Target, a bacterial DUF3253 domain-containing protein (possibly one domain of it): MPDDKIEIENINTPGRAGRVNRGKYLAMRDALLAVLPDRAPGLTVADAKQALLPRLPEELFPGGSTAGWWLKAVQLDLEAKGRIRRAALKPLHLYRVAD

Starting antibody Fv: VH: QVQLQQSDAELVKPGASVKISCKASGYSITEADMHWVKQKPEQGLEWIGYINPLQDFIKYNEKFKGKATLTADKSSSTAYMQLNSLTSEDSAVYFCKMQGVGYWGQGTTLTVSS VL: DIVMTQSQKFMSTSLGNRVSVTCKASQNIGDDVAWFQQKPGQSPKTLIYSASKRASGVPDRFTGSGSGTDFTLTINNVQSEDLAEYFCQQKFNLPRTFGGGTKLEIK

The two are predicted to dock like this:
Amino acid sequence: MPDDKIEIENINTPGRAGRVNRGKYLAMRDALLAVLPDRAPGLTVADAKQALLPRLPEELFPGGSTAGWWLKAVQLDLEAKGRIRRAALKPLHLYRVAD
Amino acid sequence: QVQLQQSDAELVKPGASVKISCKASGYSITEADMHWVKQKPEQGLEWIGYINPLQDFIKYNEKFKGKATLTADKSSSTAYMQLNSLTSEDSAVYFCKMQGVGYWGQGTTLTVSS
Amino acid sequence: DIVMTQSQKFMSTSLGNRVSVTCKASQNIGDDVAWFQQKPGQSPKTLIYSASKRASGVPDRFTGSGSGTDFTLTINNVQSEDLAEYFCQQKFNLPRTFGGGTKLEIK
Repeated sequence: MPDDKIEIENINTPGRAGRVNRGKYLAMRDALLAVLPDRAPGLTVADAKQALLPRLPEELFPGGSTAGWWLKAVQLDLEAKGRIRRAALKPLHLYRVAD
Repeated sequence: QVQLQQSDAELVKPGASVKISCKASGYSITEADMHWVKQKPEQGLEWIGYINPLQDFIKYNEKFKGKATLTADKSSSTAYMQLNSLTSEDSAVYFCKMQGVGYWGQGTTLTVSS
Repeated sequence: DIVMTQSQKFMSTSLGNRVSVTCKASQNIGDDVAWFQQKPGQSPKTLIYSASKRASGVPDRFTGSGSGTDFTLTINNVQSEDLAEYFCQQKFNLPRTFGGGTKLEIK
């Protein structure tokens, strides 16, 4: 039986893995990666959130509920995995690592 | 244009350590992650880990924890991988790869011979 | 660890033909696959990232396709310089893992 949880990392607390709902993680991950540019500096976190909201399945994120928490969790995990990167700007920008 | 220049081939005895360098030119190593890959003949490629010099973040493949140590010198734009307690199983070609820009170093051949 | 399987270790073809190199992931990894080319005596070179996006400078006769668990690198109009070994790599989770490679020979 597939595990309904997935292990995530946090780039700010290396070595501390958490476990979260797989379906919500994957939905947020797919939405975030779909909107991020693949070149620096990318989008601010606020702009990324606004762009990804219409991509979230309503049944998993009714009315966009909890999207802020899930975006941060997925962001920190993808940064730890080297899949996305932050640009050192204010406000913080994120981009997808092309290769 | 980006170029990654790795240090020369090494012939060393078992039990020794070696430090392989990877110098980036045409691009700052703070703008991309540096990955390291091991290739043995007939056994393919293994990912060792990466270093993000901007955030001082390092992640290792569990298989290489204790074997490999990754560091970077931002001022010289050079990444390093130290391999400890060498055995014949460590004989391989080692590559650095700068992710995001798609460039690989030329490879460093390590031969561990008694 | 996510296992990436390239079931064909060797493929042989003629100039101008179309060949497809396949790669299967042991779990759903979305589109988080890259393809690399390694010519004899050389370092690997990135061809495809995100399953289907060509890296800079890669001819458009190289195409990537697939999502989930099944991925394909297709080489159209095979040229003599395409003699190489081709590897897939998943970037979905750590450790990153490679397929075992497929050596392309040209008759």

The site combined helix residues R29 and E79 to K81, strand residues R85, R86, Y95 and R96, and loop residues including E9, I11, P14, G82, R83 and the terminal V97 to D99. Numbering is sequential along each chain. Antibody residues are marked heavy or light, and all others belong to the target. Structures and effects on binding were computed, so they are presumably reasonable estimates, but none was measured. Each candidate was built on the baseline, the best design up to that point, and compared with it.

## Candidate 1

Heavy K97H with light D32M weakened the modelled interaction. In CDR-H3, heavy K97 had formed a salt bridge with D99, whereas histidine made no steady contact. In CDR-L1, light D32 had paired with R29 and R83, while methionine only grazed R83, R96 and V97. Either loss of charge pairing could have been responsible, and the starting design remained the baseline.

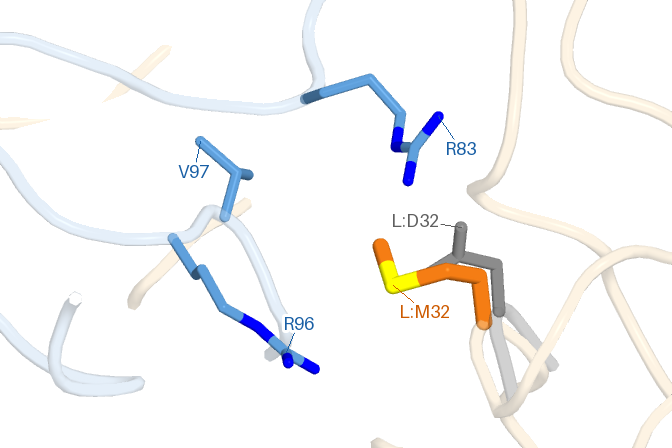
Light D32M near R83, R96 and V97, with the old binder laid onto the new pose, the old side chain gray, the new one orange and target residues blue. In every panel, a dashed line is a polar contact in that particular model; only those that persist from model to model count as bonds in the text.

## Candidate 2

Light S50T left the modelled interaction about the same. This CDR-L2 serine had only brushed R83 and A98, and threonine did likewise while also skimming R96. The extra methyl group apparently found little to pack against, and the change was not kept.

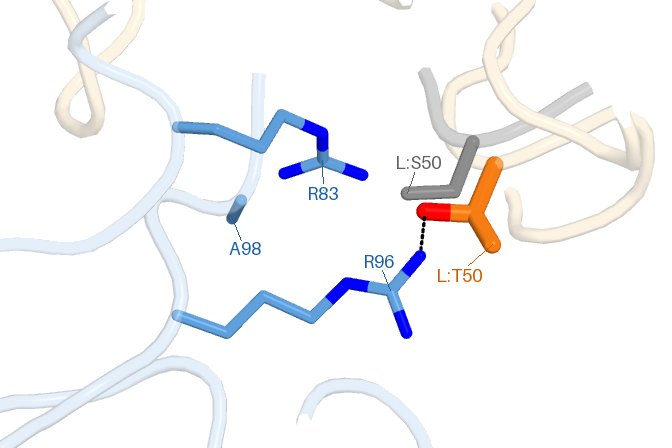
Light S50T with R83, R96 and A98.

## Candidate 3

With heavy K97E and light L94V, the modelled interaction became weaker. Glutamate replaced the salt bridge to D99 with a close approach of like charges, and light T46 lost its hold on D99. In CDR-L3, valine still packed against K81 as leucine had. Repulsion was the likelier cause, though it was not isolated, and both changes were dropped.

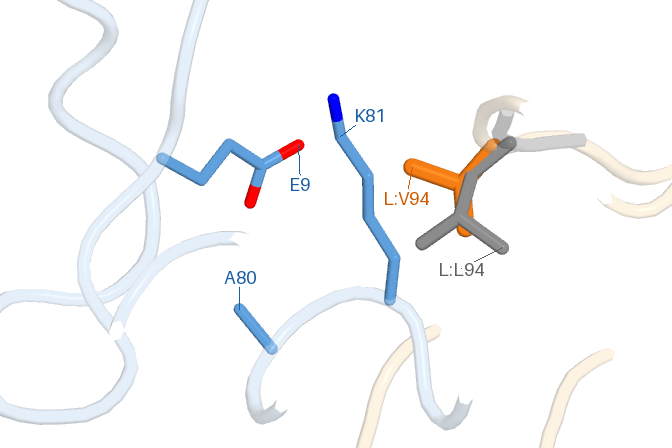
Light L94V with E9, A80 and K81.

## Candidate 4

Combining heavy Q55Y and light K91H made the modelled interaction far weaker. Heavy Q55 in CDR-H2 had rested against R86, and light K91 in CDR-L3 had held D99 by a salt bridge and a hydrogen bond to its backbone. No reliable pose emerged for the candidate, so its contacts could not explain the result. The baseline stood.

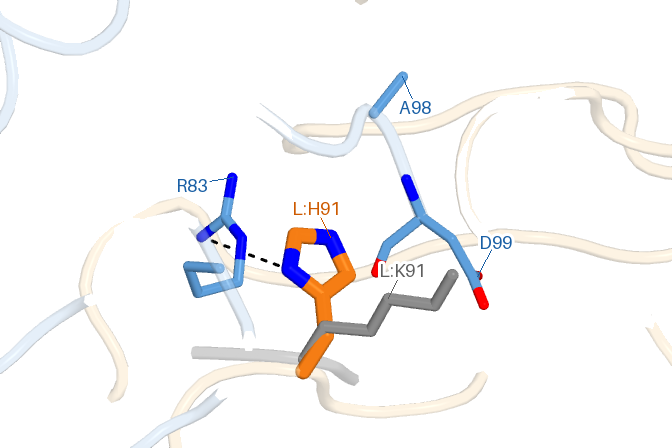
Light K91H with R83, A98 and D99.

## Candidate 5

Heavy F57G had no clear effect on the modelled interaction. The CDR-H2 phenylalanine had covered a nonpolar patch of I11, P14 and A80, whereas glycine scarcely reached I11. Heavy Y50 now packed against I11 and A80, which may have compensated for the missing ring. Phenylalanine was retained.

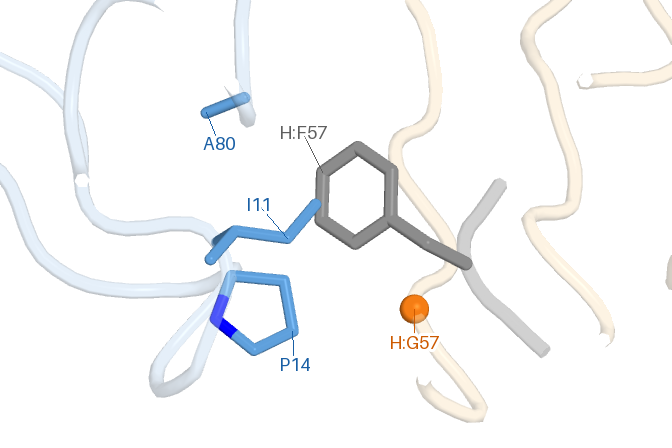
Heavy F57G with I11, P14 and A80.

## Candidate 6

Heavy D33E and heavy G100R together gave a weaker modelled interaction. Glutamate preserved the CDR-H1 salt bridge with R85, but the backbone of heavy T30 and heavy N52 lost their hydrogen bonds to that arginine. In CDR-H3, glycine had lain lightly against V97 to D99, and arginine only grazed D99. The longer acid may have disturbed the arrangement around R85, or the arginine may have fitted poorly. Neither was kept.

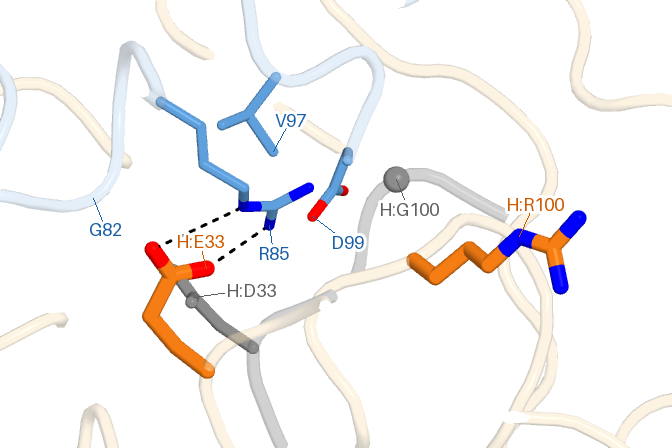
Heavy D33E and heavy G100R with G82, R85, V97 and D99.

## Candidate 7

After heavy F57I and light K53Q, the modelled interaction was essentially unchanged. Isoleucine packed against I11 but gave up P14 and A80, while heavy Y50 gained contacts with K81 and G82. Glutamine in CDR-L2 removed a positive charge near R96 and made no steady contact itself. The effects may have been small or may have cancelled, and the baseline was left as it was.

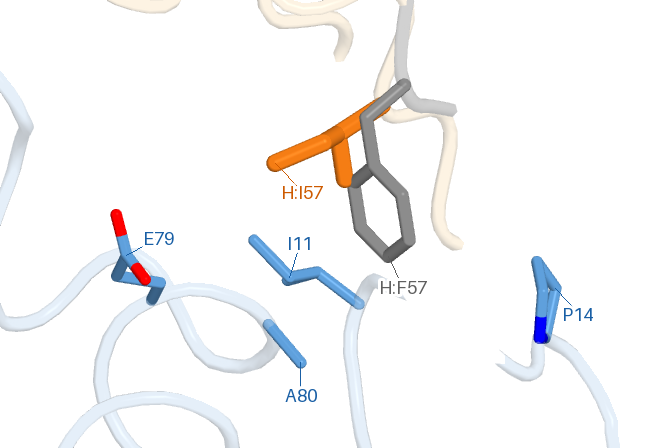
Heavy F57I with I11, P14, E79 and A80.

## Candidate 8

Heavy Q55N paired with light K91Y weakened the modelled interaction sharply. The shorter asparagine lost the packing against R86. Tyrosine gave up the salt bridge with D99, instead packing against R83 and D99 and making a backbone hydrogen bond to R83. Heavy E31 also lost its backbone hydrogen bond to R85. The pair was discarded without showing which change was costly.

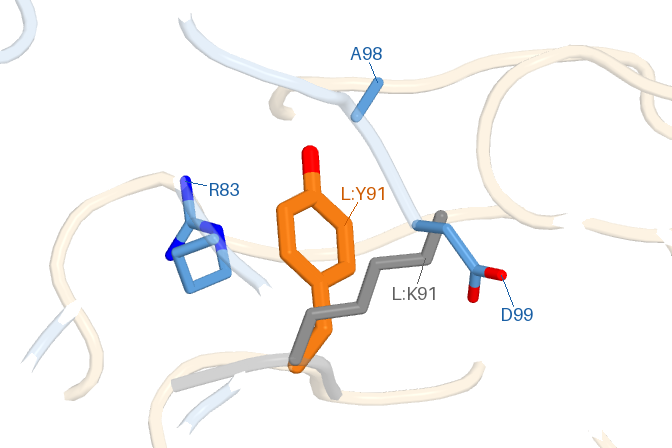
Light K91Y with R83, A98 and D99.

## Candidate 9

Heavy D33N with heavy F57Y strengthened the modelled interaction. Asparagine exchanged the salt bridge to R85 for a neutral hydrogen bond, and tyrosine preserved the ring packing on I11, P14 and A80. Heavy Y50 gained packing against A80 and K81, and heavy Q99 bonded to the G82 backbone. A closer fit around A80 to G82 may have explained the gain. Both changes entered the baseline.

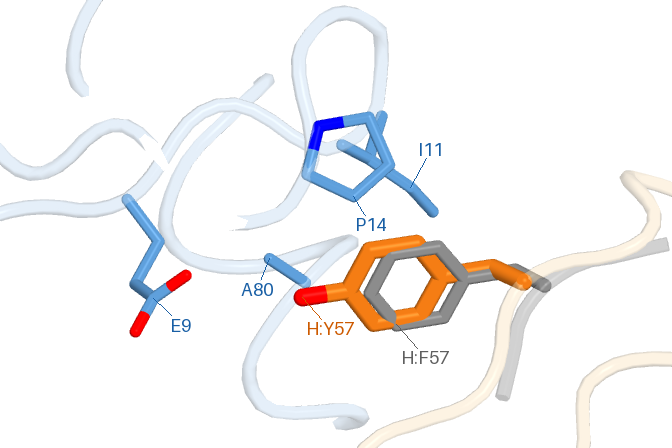
Heavy F57Y with E9, I11, P14 and A80.

## Candidate 10

Light N93D made little difference to the modelled interaction. In the baseline this CDR-L3 asparagine was only marginally in contact with K81, and aspartate formed a salt bridge with it. The cost of taking the charges out of water may have offset their attraction. The change was not adopted.

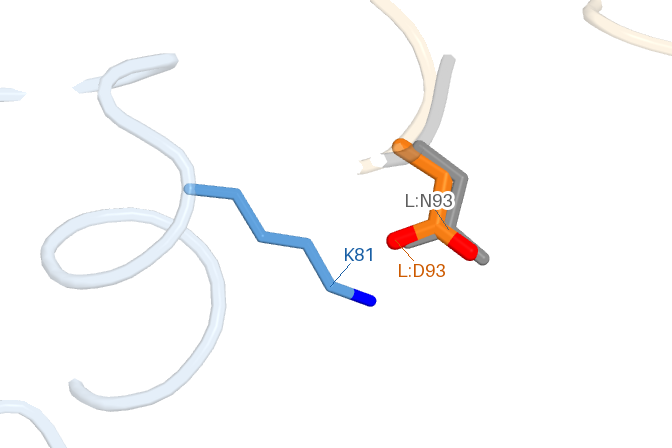
Light N93D with K81.

## Candidate 11

Light K91Y, now made alone, gave a stronger modelled interaction. In this baseline the lysine contacted A98 and D99 but had no salt bridge and sat close to the like charge of R83. Tyrosine packed against all of them and made a backbone hydrogen bond to R83. Heavy Q99 and light Q89 gained hydrogen bonds to D99, and heavy G100 paired backbone to backbone with A98, although heavy K97 lost its salt bridge.

Replacing repulsion with ring packing plausibly drove the gain, and the change was carried forward. The result for candidate 8 may therefore have reflected heavy Q55N or the earlier background.

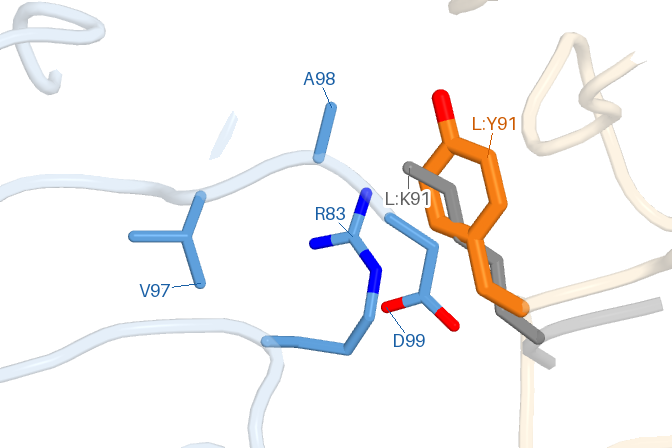
Light K91Y with R83, V97, A98 and D99.

## Candidate 12

With heavy S28T and light L94T, the modelled interaction grew stronger. Heavy position 28 in CDR-H1 had no steady target contact before or after, and light T94 packed against K81 as leucine had. Heavy L54 gained packing against R86, but the contacts did not reveal which change helped. This candidate became the baseline.

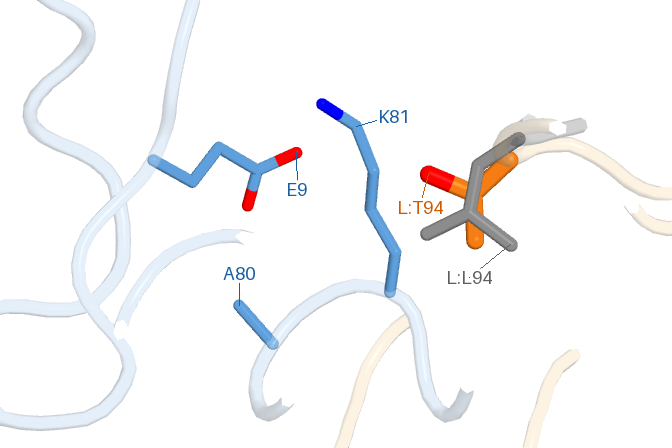
Light L94T with E9, A80 and K81.

## Candidate 13

Light Q89D and light N93V produced a much weaker modelled interaction. The CDR-L3 glutamine had hydrogen bonded to D99, whereas aspartate made no steady contact. Valine packed against I6 in place of the asparagine's contact with K81. The pose shifted, breaking the hydrogen bonds from heavy N33 to R85 and from heavy Y50 to the E79 and G82 backbone. An acid in place of a donor to D99 was a plausible but unisolated cause. Both changes were rejected.

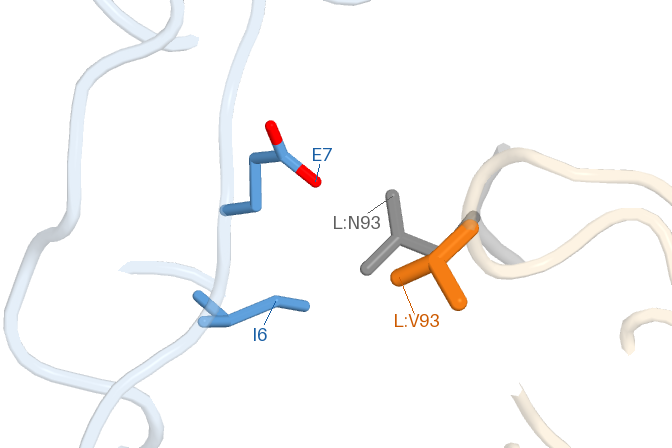
Light N93V with I6 and E7, the old binder laid onto the new pose.

## Candidate 14

Light N93W left the modelled interaction roughly level. Tryptophan kept the packing against K81 and extended it to I6 and Y25. The added surface brought no clear benefit, which suggested, together with candidate 10, that this position was tolerant. Asparagine stayed.

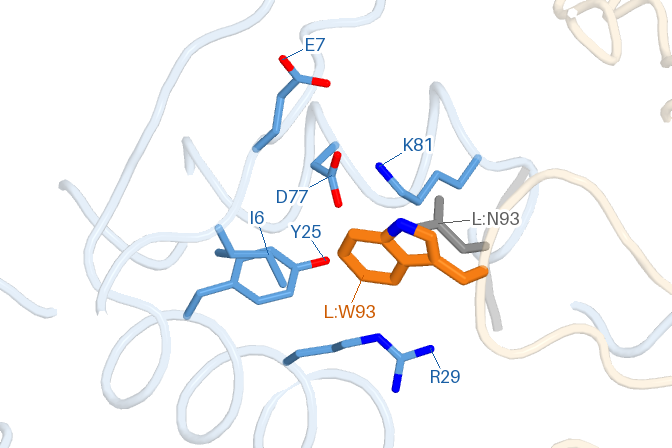
Light N93W with I6, E7, Y25, R29, D77 and K81.

## Candidate 15

Heavy K97Y greatly weakened the modelled interaction. Both the baseline lysine and the tyrosine made only slight contact with D99, so no salt bridge was at stake. However, heavy Q99 and light Q89 lost their hydrogen bonds to D99, and light Y91 lost its packing against A98. Lysine may have supported this pocket through its shape or nearby charge, which would also fit the histidine and glutamate results. It was retained.

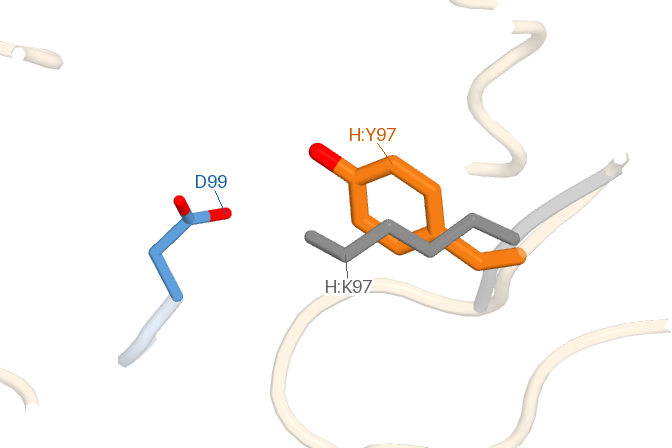
Heavy K97Y with D99.

## Candidate 16

Heavy N33D, a return to the starting residue, made the modelled interaction weaker. The hydrogen bond to R85 became a salt bridge again, and heavy K97 regained its own with D99. Meanwhile, heavy Y50 lost its packing against K81 and heavy Q99 its hydrogen bond to D99. The neutral amide apparently suited the surrounding contacts better, supporting a role for it in candidate 9, and it was kept.

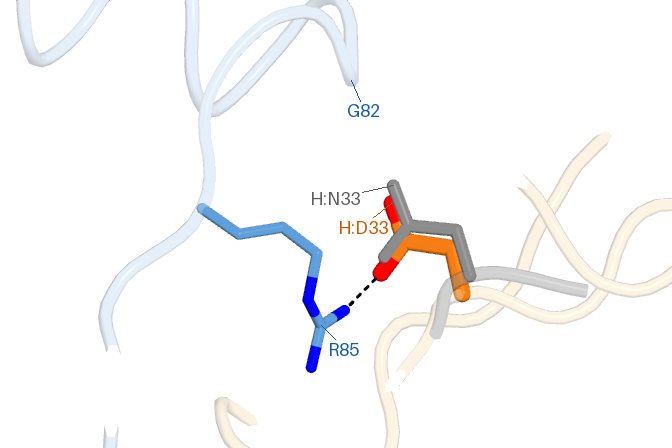
Heavy N33D with G82 and R85.

## Candidate 17

Following heavy L54A and light T94F, the modelled interaction was far weaker. The CDR-H2 leucine had packed against R86, while alanine only brushed R85. Phenylalanine kept the contact with K81 and added A80. Lost packing at R86 or crowding by the larger ring could have been responsible, and neither change was kept.

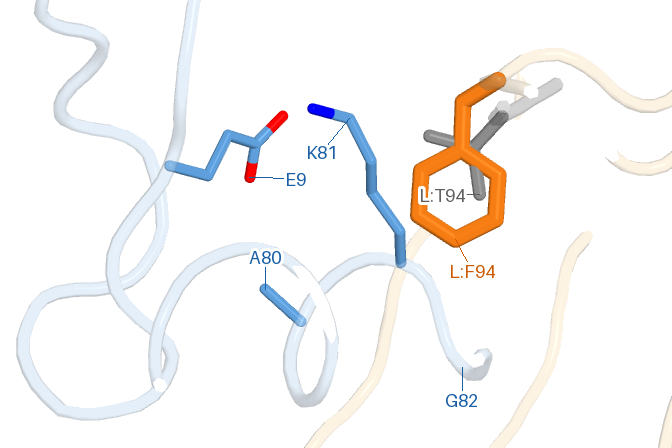
Light T94F with E9, A80, K81 and G82.

## Final design

The best design was candidate 12, carrying heavy S28T, D33N and F57Y with light K91Y and L94T. Its modelled interaction was far stronger than that of the start, and its interface was predicted with confidence.

Final sequence: VH: QVQLQQSDAELVKPGASVKISCKASGYTITEANMHWVKQKPEQGLEWIGYINPLQDYIKYNEKFKGKATLTADKSSSTAYMQLNSLTSEDSAVYFCKMQGVGYWGQGTTLTVSS VL: DIVMTQSQKFMSTSLGNRVSVTCKASQNIGDDVAWFQQKPGQSPKTLIYSASKRASGVPDRFTGSGSGTDFTLTINNVQSEDLAEYFCQQYFNTPRTFGGGTKLEIK

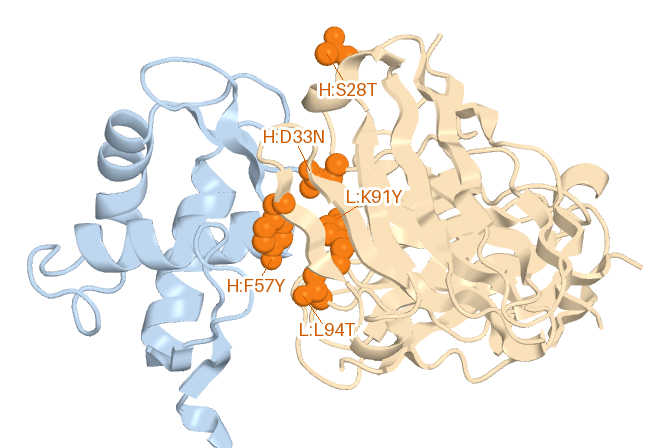
The whole final complex, with the target pale blue, the binder pale orange and the side chains that differ from the start as orange spheres.

## What the predictions favored

Around R83, A98 and D99, the predictions favored an aromatic ring at light 91, glutamines at heavy 99 and light 89 to hydrogen bond with D99, and lysine at heavy 97. Light R96 supplied a salt bridge to D99, and heavy G100 met the A98 backbone. At R85, neutral asparagine was preferred over aspartate at heavy 33, alongside hydrogen bonds from heavy N52 and the heavy T30 backbone.

Heavy Y50 bonded to the backbone at E79, A80 and G82, heavy Y57 covered the I11 and P14 patch, and light T94 rested against K81. Light D32 paired with R29 and R83, heavy K59 paired with E9, and heavy L54 and Q55 packed against R86. Most of these roles rested on contacts or paired changes, and heavy 57 tolerated smaller residues.

The predictions argued against replacing heavy K97 and, less directly, against placing acids near D99 or shortening the side chains on R86. An added salt bridge was not enough to improve the modelled interaction at heavy 33 or light 93, and neither was extra bulk at light 93.